Q: How can an antibody grip a largely helical surface where acidic side chains sit beside a hydrophobic patch? The target is a bacterial NIPSNAP domain-containing protein.

Target sequence: MITYIELWKAKSTWNDLSKEERENYTNGLGPAIQKLLDNGVQIISWGANDTATVKKVGYDYFAVWSFPSEDAAREFEKMVESVGWHNYFDQVNASGMTTSPQEVIGQMIQAEALAV

Starting antibody Fv: VH: EVQLQESGPSLVKPSQTLSLTCSVTGDSITSDRWSWIRKFPGNKLEYMGYIGKSGSTYYHPSLKSRISITRDTSKNQYYLQLNSVTTEDTATYYCARHPFDYWGQGTSVTVSS VL: DIVLTQSPATLSVTPGDSVSLSCRASQSVLNQLHWYQQKSHESPRLLIKYASKLESGIPSRFSGSGSGTDFTLSINSVETEDFGMYFCQQTLQLHFTFGGGTKLEIK

Predicted complex (target, then binder):
């Protein structure tokens, strides 16, 4: 299982669309998202970033996903590119194998650089 | 009724700058995206770019080093500048409102030495 | 860049015939595909937006269908005013692209 975090904010290219154009674009994404869910991808949470958050990131929205494999995550990234998402949104991602607090803390204690 | 009208020179020499004006009536140029499109000999259409509601611009990557789209909101006009033209820039140039529901009549531009 | 391939390049018909014009995209454009008509000495005219939505003021003999990579413009009972060039355009990717056009001409 891969945990995948997306953080994005709108570019001027998005803000310059009309409401109708934004609606048509987002409605077109629905079937692609449903296919991901049908293939074992899970939505953990989506939301707007709170302005009151301490040390907050410079992005407006978040999504957290669970992918059944690395291959599913790579196919998701190809789909995001193929629908023109990055023309409209500045985005950063974080992802990796879902493990445990104990495993993560253990790696931090070792203080070794993570390969790849 | 929204109307767009292109104006500018019909002949430009190679290496010079092509400058065109689009005059808009019946709508404000700050309410939508406003585009430039050109049609080459042989009926090939090329999207060049737009100026958006806020004055932000988007340019086709192949033109990005040579193109500038600007506006004057007090005149309700927007402009195309294309630098360093060659004979391959010979085309009919159109201004259009997004989502391309209103187009100007087009202006023919020849680049010739 | 997304390449749009229109076929046929030329279609010769008699008024009253029904015709279909094809536009094929090199990758999915979802429903972000639009159709234009351009008659001789005129500017392009929007006919169909988002694959199948008829633009206001366009005769109902025009219709559009398809999604993803394969799109069709249909004209039921061609009239003499319909002869000219037809272009498809995608707007999914911001560097919008047009097809090479289909010329509809009188037989």
């Amino acid at each position: 299982m891969i945990t995948y975090i997306e953080l994005w904010k709108a570019k001027s290219t998005w803000n310059d669309l009309s409401k109708e154009e934004r609606e048509n674009y987002t409605n077109g994404l629905g079937p692609a998202i449903q296919k991901l869910l049908d293939n074992g991808v899970q939505i953990i949470s989506w939301g707007a970033n709170d302005t009151a958050t301490v040390k907050k990131v410079g992005y407006d929205y978040f999504a957290v996903w669970s992918f059944p494999s690395e291959d599913a995550a790579r196919e998701f990234e190809k789909m995001v590119e193929s629908v023109g998402w990055h023309n409209y949104f500045d985005q950063v991602n974080a992802s990796g194998m879902t493990t445990s607090p104990q495993e993560v803390i253990g790696q931090m204690i070792q203080a070794e650089a993570l390969a790849v | 009724e929204v109307q767009l009208q292109e104006s500018g020179p019909s002949l430009v020499k190679p290496s010079q700058t092509l400058s065109l004006t689009c005059s808009v009536t019946g709508d404000s140029i700050t309410s939508d995206r406003w585009s430039w499109i050109r049609k080459f000999p042989g009926n090939k259409l090329e999207y060049m770019g737009y100026i958006g509601k806020s004055g932000s611009t988007y340019y086709h990557p192949s033109l990005k080093s040579r193109i500038s789209i600007t506006r004057d909101t007090s005149k309700n006009q927007y402009y195309l500048q294309l630098n360093s033209v060659t004979t391959e820039d010979t085309a009919t140039y159109y201004c259009a409102r997004h989502p391309f529901d209103y187009w100007g009549q087009g202006t023919s531009v020849t680049v010739s030495s | 860049d997304i390449v749009l391939t229109q076929s046929p390049a030329t279609l010769s018909v008699t008024p009253g015939d029904s015709v279909s014009l094809s536009c094929r995209a090199s990758q999915s454009v979802l429903n972000q595909l639009h159709w234009y008509q351009q008659k001789s000495h005129e500017s392009p005219r929007l006919l169909i937006k988002y694959a199948s939505k008829l633009e206001s003021g366009i005769p109902s003999r025009f219709s559009g269908s398809g999604s993803g990579t394969d799109f069709t413009l249909s004209i039921n009972s061609v009239e003499t005013e319909d002869f000219g060039m037809y272009f498809c355009q995608q707007t999914l990717q911001l560097h919008f692209t047009f097809g090479g056009g289909t010329k509809l001409e009188i037989k």

A: It has to offset the cost of stripping water from charged groups while covering the nonpolar ones. All structures and binding changes here are computed, not measured. H: and L: mark the antibody's heavy and light chains, each numbered sequentially, and target residues have no prefix. Each trial builds on the reference, the best design so far.

Q: H:Arg33 lies against Asp16 and forms a salt bridge with Glu21, while L:Leu92 rests on Tyr25 and Val83. Judge H:R33L/L:L92I: does predicted binding drop?

A: Yes, it drops sharply. No reliable pose emerges, so the new contacts are unknown. Leucine cannot form the salt bridge, a plausible cost, but either mutation could be responsible.

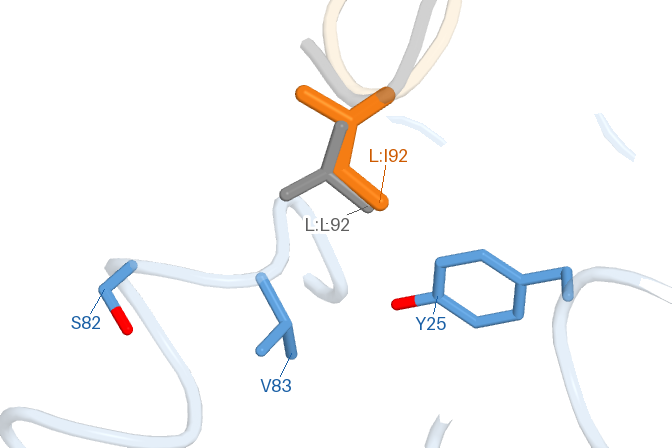
L:L92I is shown with the old side chain gray, the new one orange, and target Tyr25, Ser82 and Val83 blue. Here and below, any dashes link polar atoms that lie close in one sampled model; a bond that most other predictions lack is treated as absent in the text.

Q: H:Gly52 grazes Asp16, and L:Gln32 grazes Asn24 and Tyr25. Should I expect H:G52L/L:Q32I to leave binding intact, or change it?

A: Expect a change, much for the worse. H:Leu52 presses on Ser12 and Asp16, L:Ile32 keeps the same faint contacts, and H:Arg33 reaches Leu17. H:Lys53 loses its hydrogen bond to the Leu17 backbone and its proximity to Arg22, and L:Leu94 leaves Thr13. Added bulk beside Asp16 or the missing glutamine amide might be the cause.

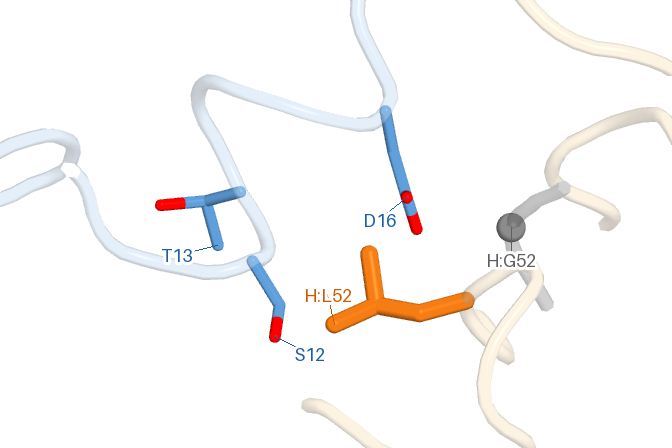
H:G52L is shown with target Ser12, Thr13 and Asp16.

Q: L:Leu30 sits against Val83, and L:Tyr50 against Asn24. Compared with the reference, does L:L30K/L:Y50H improve binding?

A: No, predicted binding is on a par. The pose shifts, with L:Lys30 hydrogen-bonding to the Asn24 backbone and L:His50 making no lasting contact. H:Tyr50 gains a hydrogen bond to Asp16 and H:Tyr58 meets Thr13, but H:Lys53 loses its bonds to Asp16 and Leu17. Gains and losses seem to cancel.

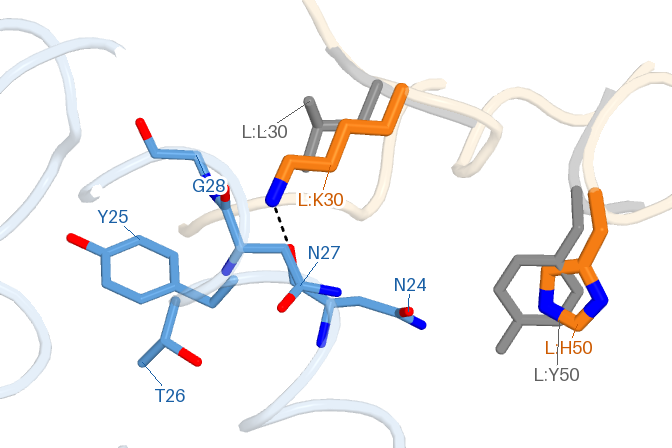
L:L30K/L:Y50H is shown with target Asn24 through Gly28, the old binder overlaid on the new pose.

Q: H:Asp32, in CDR-H1, has no stable contact with the target. Judge H:D32H: does binding drop?

A: No, predicted binding climbs, and this becomes the reference. Histidine makes no stable contact either, so contacts don't explain the gain. Removing a negative charge may ease the approach to an acidic site.

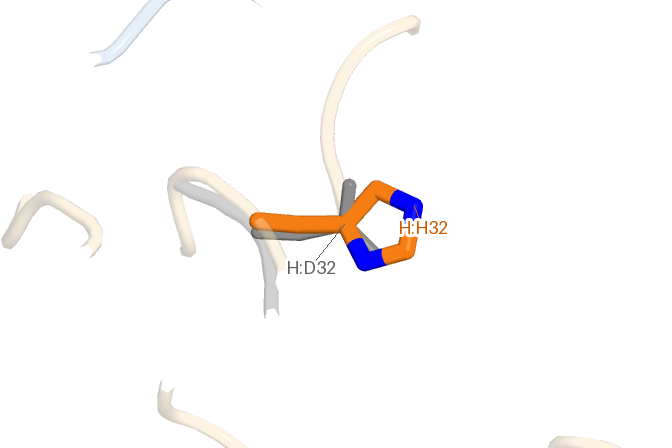
H:D32H is shown with no target residue near enough to draw.

Q: H:Tyr50 only brushes Thr13 and Asp16. Should I expect H:Y50L to leave binding intact, or change it?

A: Change it, for the worse, in the prediction. Leucine loses even those light contacts. The aromatic ring may fill space or support neighbouring side chains in a way the shorter leucine cannot.

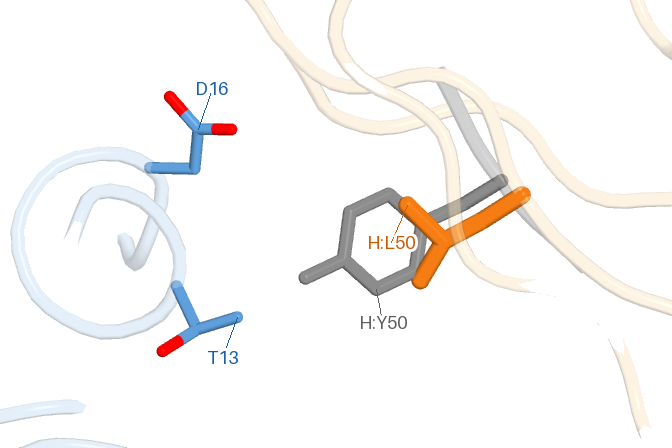
H:Y50L is shown with target Thr13 and Asp16.

Q: L:Lys53 hydrogen-bonds to Asn24. Does L:K53S bind better than the reference?

A: No, computed binding is about equal. Serine loses that bond, while H:Ser54 gains hydrogen bonds to Asp16. Either these compensate or the lysine's bond is worth little.

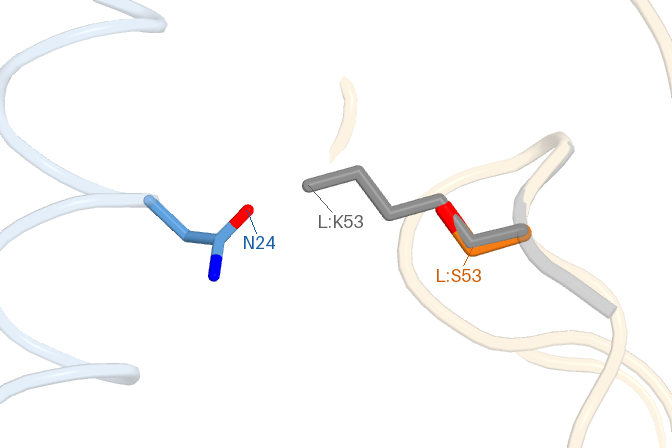
L:K53S is shown with target Asn24.

Q: In CDR-L1, L:Leu30 touches Val83, while L:Leu33 has no regular target contact. Judge L:L30I/L:L33F: does binding drop?

A: No, modelled binding rises, and both mutations join the reference. L:Ile30 settles against Tyr25 and Gly28, while L:Phe33 stays off the target. L:Asn31 gains a hydrogen bond to the Asn24 backbone, H:Ser54 a backbone hydrogen bond to Asp16, and H:Pro99 contact with Glu21, though L:Leu92 leaves Tyr25. Isoleucine's branching and phenylalanine's bulk may reseat the loop, but their contributions can't be separated.

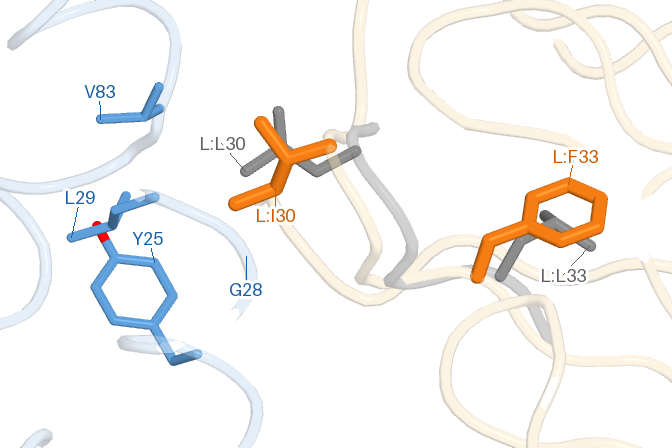
L:L30I/L:L33F is shown with target Tyr25, Gly28, Leu29 and Val83.

Q: H:Pro99 now rests on Glu21, and L:Lys53 still bonds to Asn24. Should I expect H:P99I/L:K53G to leave binding intact, or change it?

A: Expect it to stay intact. H:Ile99 keeps the Glu21 contact, and L:Gly53 gives up Asn24. Elsewhere, H:Ser54 adds a hydrogen bond to Asp16 and L:Ile30 reaches Val83. The light-chain lysine again looks dispensable.

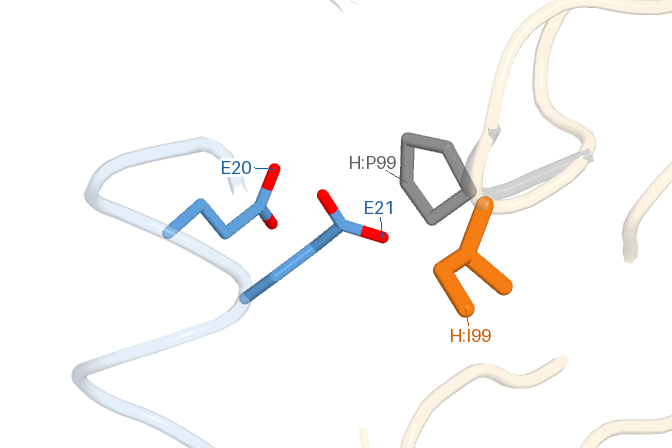
H:P99I is shown with target Glu20 and Glu21.

Q: In the reference, L:Leu94 lies against Asn87. Does L:L94I improve binding?

A: No, predicted binding is level. Isoleucine contacts Thr13 instead, and H:Ser54 loses its backbone hydrogen bond to Asp16. The two similarly sized side chains appear to trade one contact for another.

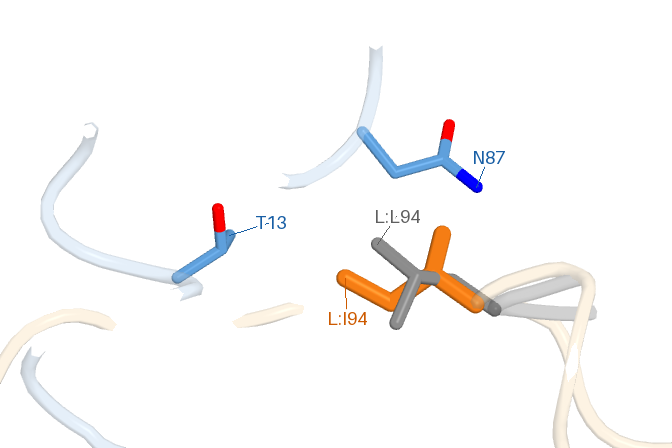
L:L94I is shown with target Thr13 and Asn87.

Q: H:His98 skims Glu21, and L:Phe96 has no persistent target contact. Judge H:H98L/L:F96S: does binding drop?

A: No, computed binding climbs, and this pair enters the reference. Neither new residue steadily touches the target, and H:Lys53 loses its backbone hydrogen bond to Asp16, so the contacts offer no explanation. The two CDR3 loops might fit together differently, but neither mutation can take the credit alone.

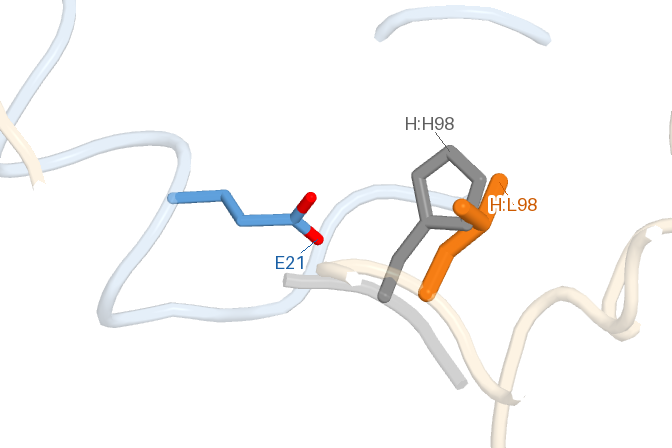
H:H98L is shown with target Glu21.

Q: Neither H:Phe100 nor L:Glu55 makes a lasting target contact. Should I expect H:F100L/L:E55H to leave binding intact, or change it?

A: Leave it intact, according to the prediction. Both replacements also stay clear of the target, which may be why they matter little.

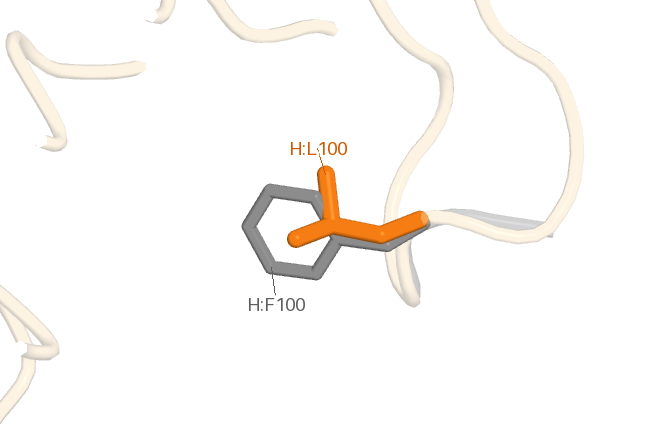
H:F100L is shown with no target residue within drawing range.

Q: Take L:E55H alone, at that same noncontacting glutamate. Does it improve on the reference?

A: No, modelled binding is on a par, and histidine finds no target partner. This suggests the previous trial hides no large opposing effects, and that removing a negative charge doesn't help everywhere.

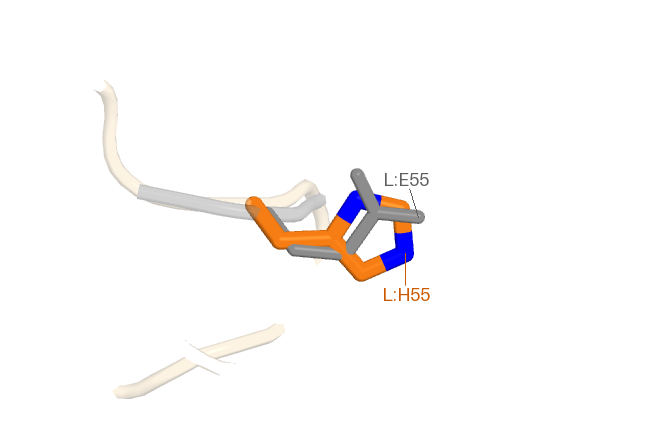
L:E55H is shown with no target residue close enough to include.

Q: H:Tyr58 has no steady hold on the target. Judge H:Y58I: does binding drop?

A: No, predicted binding holds steady. Isoleucine picks up a contact with Thr13, apparently too minor to make a difference.

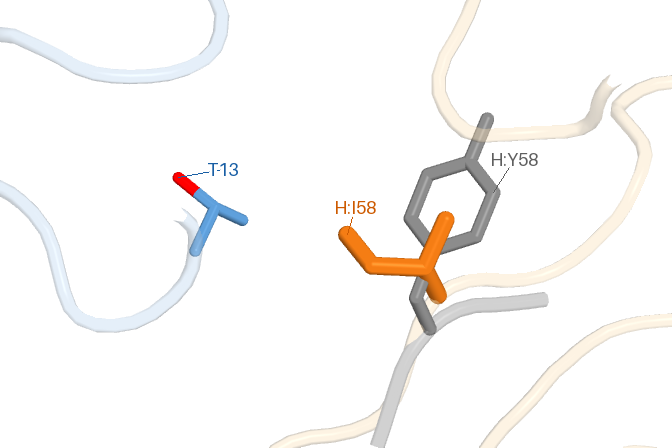
H:Y58I is shown with target Thr13.

Q: L:Gln32 now lies against Tyr25. Should I expect L:Q32N to leave binding intact, or change it?

A: Expect a change for the worse. Asparagine loses Tyr25, as does L:Ile30, and L:Asn31 loses its Asn24 hydrogen bond and Gly28 contact. L:Leu92 regains Tyr25 and L:Gln93 bonds to Asn87 and the Ser82 backbone, without making up the loss. The amide is retained but sits one carbon closer to the backbone, so glutamine's reach probably helps seat CDR-L1.

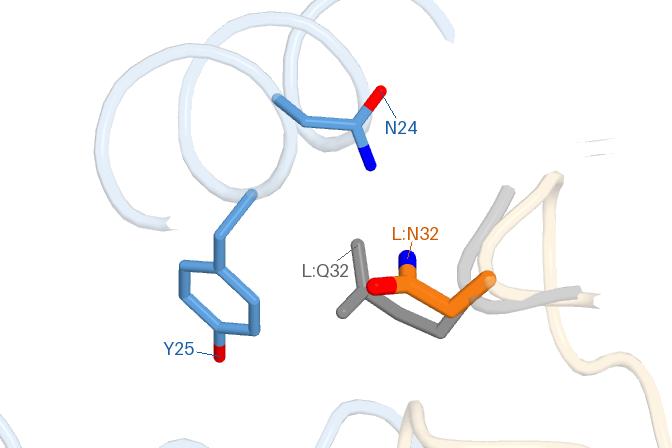
L:Q32N is shown with target Asn24 and Tyr25.

Q: H:Gly52 lightly touches Asp16, and H:Ser56 brushes Ser12 and Asp16. Does H:G52P/H:S56Y bind better than the reference?

A: No, computed binding is much the same. Proline rests on Asp16 and tyrosine grazes Ser12. H:Lys53 loses its Leu17 hydrogen bond but also escapes the like charge of Arg22, possibly an even trade. Glycine thus seems not to be essential here.

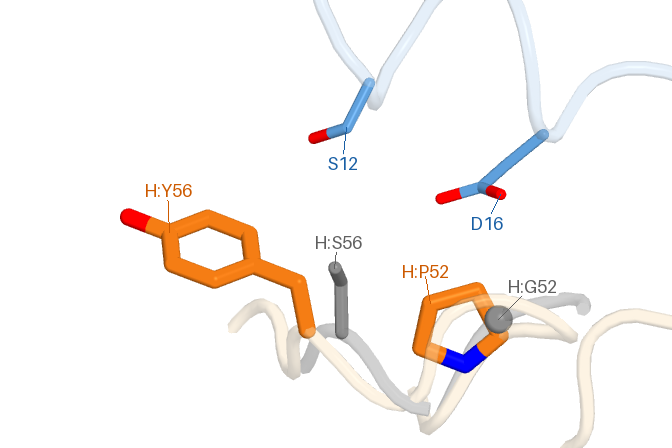
H:G52P/H:S56Y is shown with target Ser12 and Asp16.

Q: H:Ile29 makes no consistent target contact. Judge H:I29V: does binding drop?

A: No, it is predicted to hold steady. Valine also stays off the target, and CDR-H1 presumably tolerates the loss of one carbon.

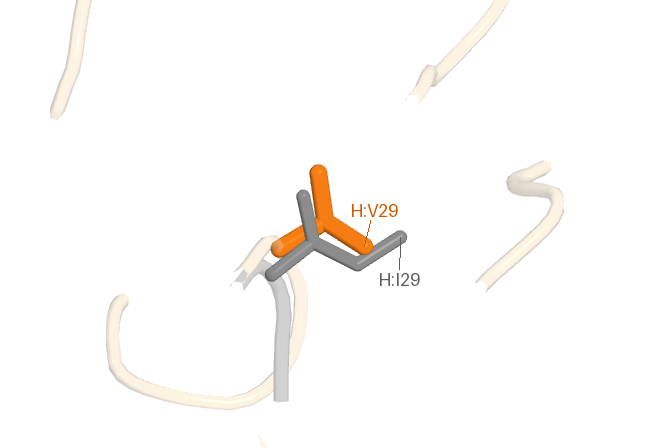
H:I29V is shown with no target residue near enough to appear.

Q: Which design is best overall?

A: The one carrying H:D32H/H:H98L/L:L30I/L:L33F/L:F96S. It is predicted to bind far better than the start, with a confidently modelled interface.

Final sequence: VH: EVQLQESGPSLVKPSQTLSLTCSVTGDSITSHRWSWIRKFPGNKLEYMGYIGKSGSTYYHPSLKSRISITRDTSKNQYYLQLNSVTTEDTATYYCARLPFDYWGQGTSVTVSS VL: DIVLTQSPATLSVTPGDSVSLSCRASQSVINQFHWYQQKSHESPRLLIKYASKLESGIPSRFSGSGSGTDFTLSINSVETEDFGMYFCQQTLQLHSTFGGGTKLEIK

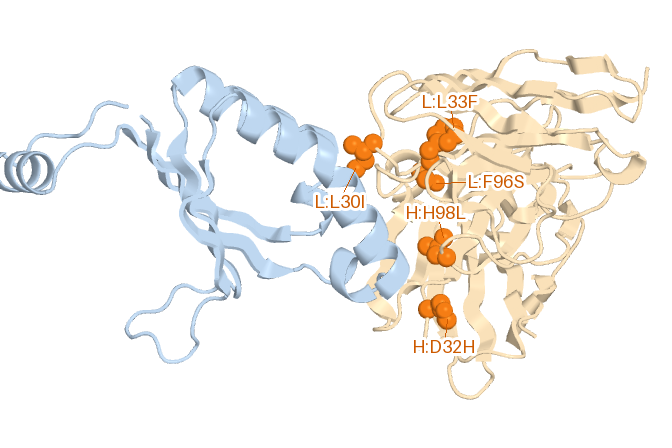
The whole final complex is shown with the target pale blue, the binder pale orange, and side chains that differ from the start as orange spheres.

Q: What does this target want from a binder?

A: The predictions favor a design that meets the acidic residues with positive side chains. H:Arg33 pairs with Glu21 and L:Lys49 with Glu20, while H:Lys53 lies against Asp16 and bonds to the Leu17 backbone, though no trial isolates these three. Branched hydrophobic side chains cover the other patch: L:Ile30 on Tyr25 and Val83, L:Leu92 on Val83, and L:Leu94 on Thr13, Asn87 and Tyr88. Around Asn24 and Tyr25, the favored design uses the ring of L:Tyr50 and the amides of L:Asn31 and L:Gln32. Positions without direct contact deserve attention too, as H:D32H shows.

The predictions argue against shortening L:Gln32 or trading H:Tyr50 for leucine, and strongly against the pairs H:R33L/L:L92I and H:G52L/L:Q32I. They leave more freedom at L:Lys53, L:Glu55 and H:Tyr58.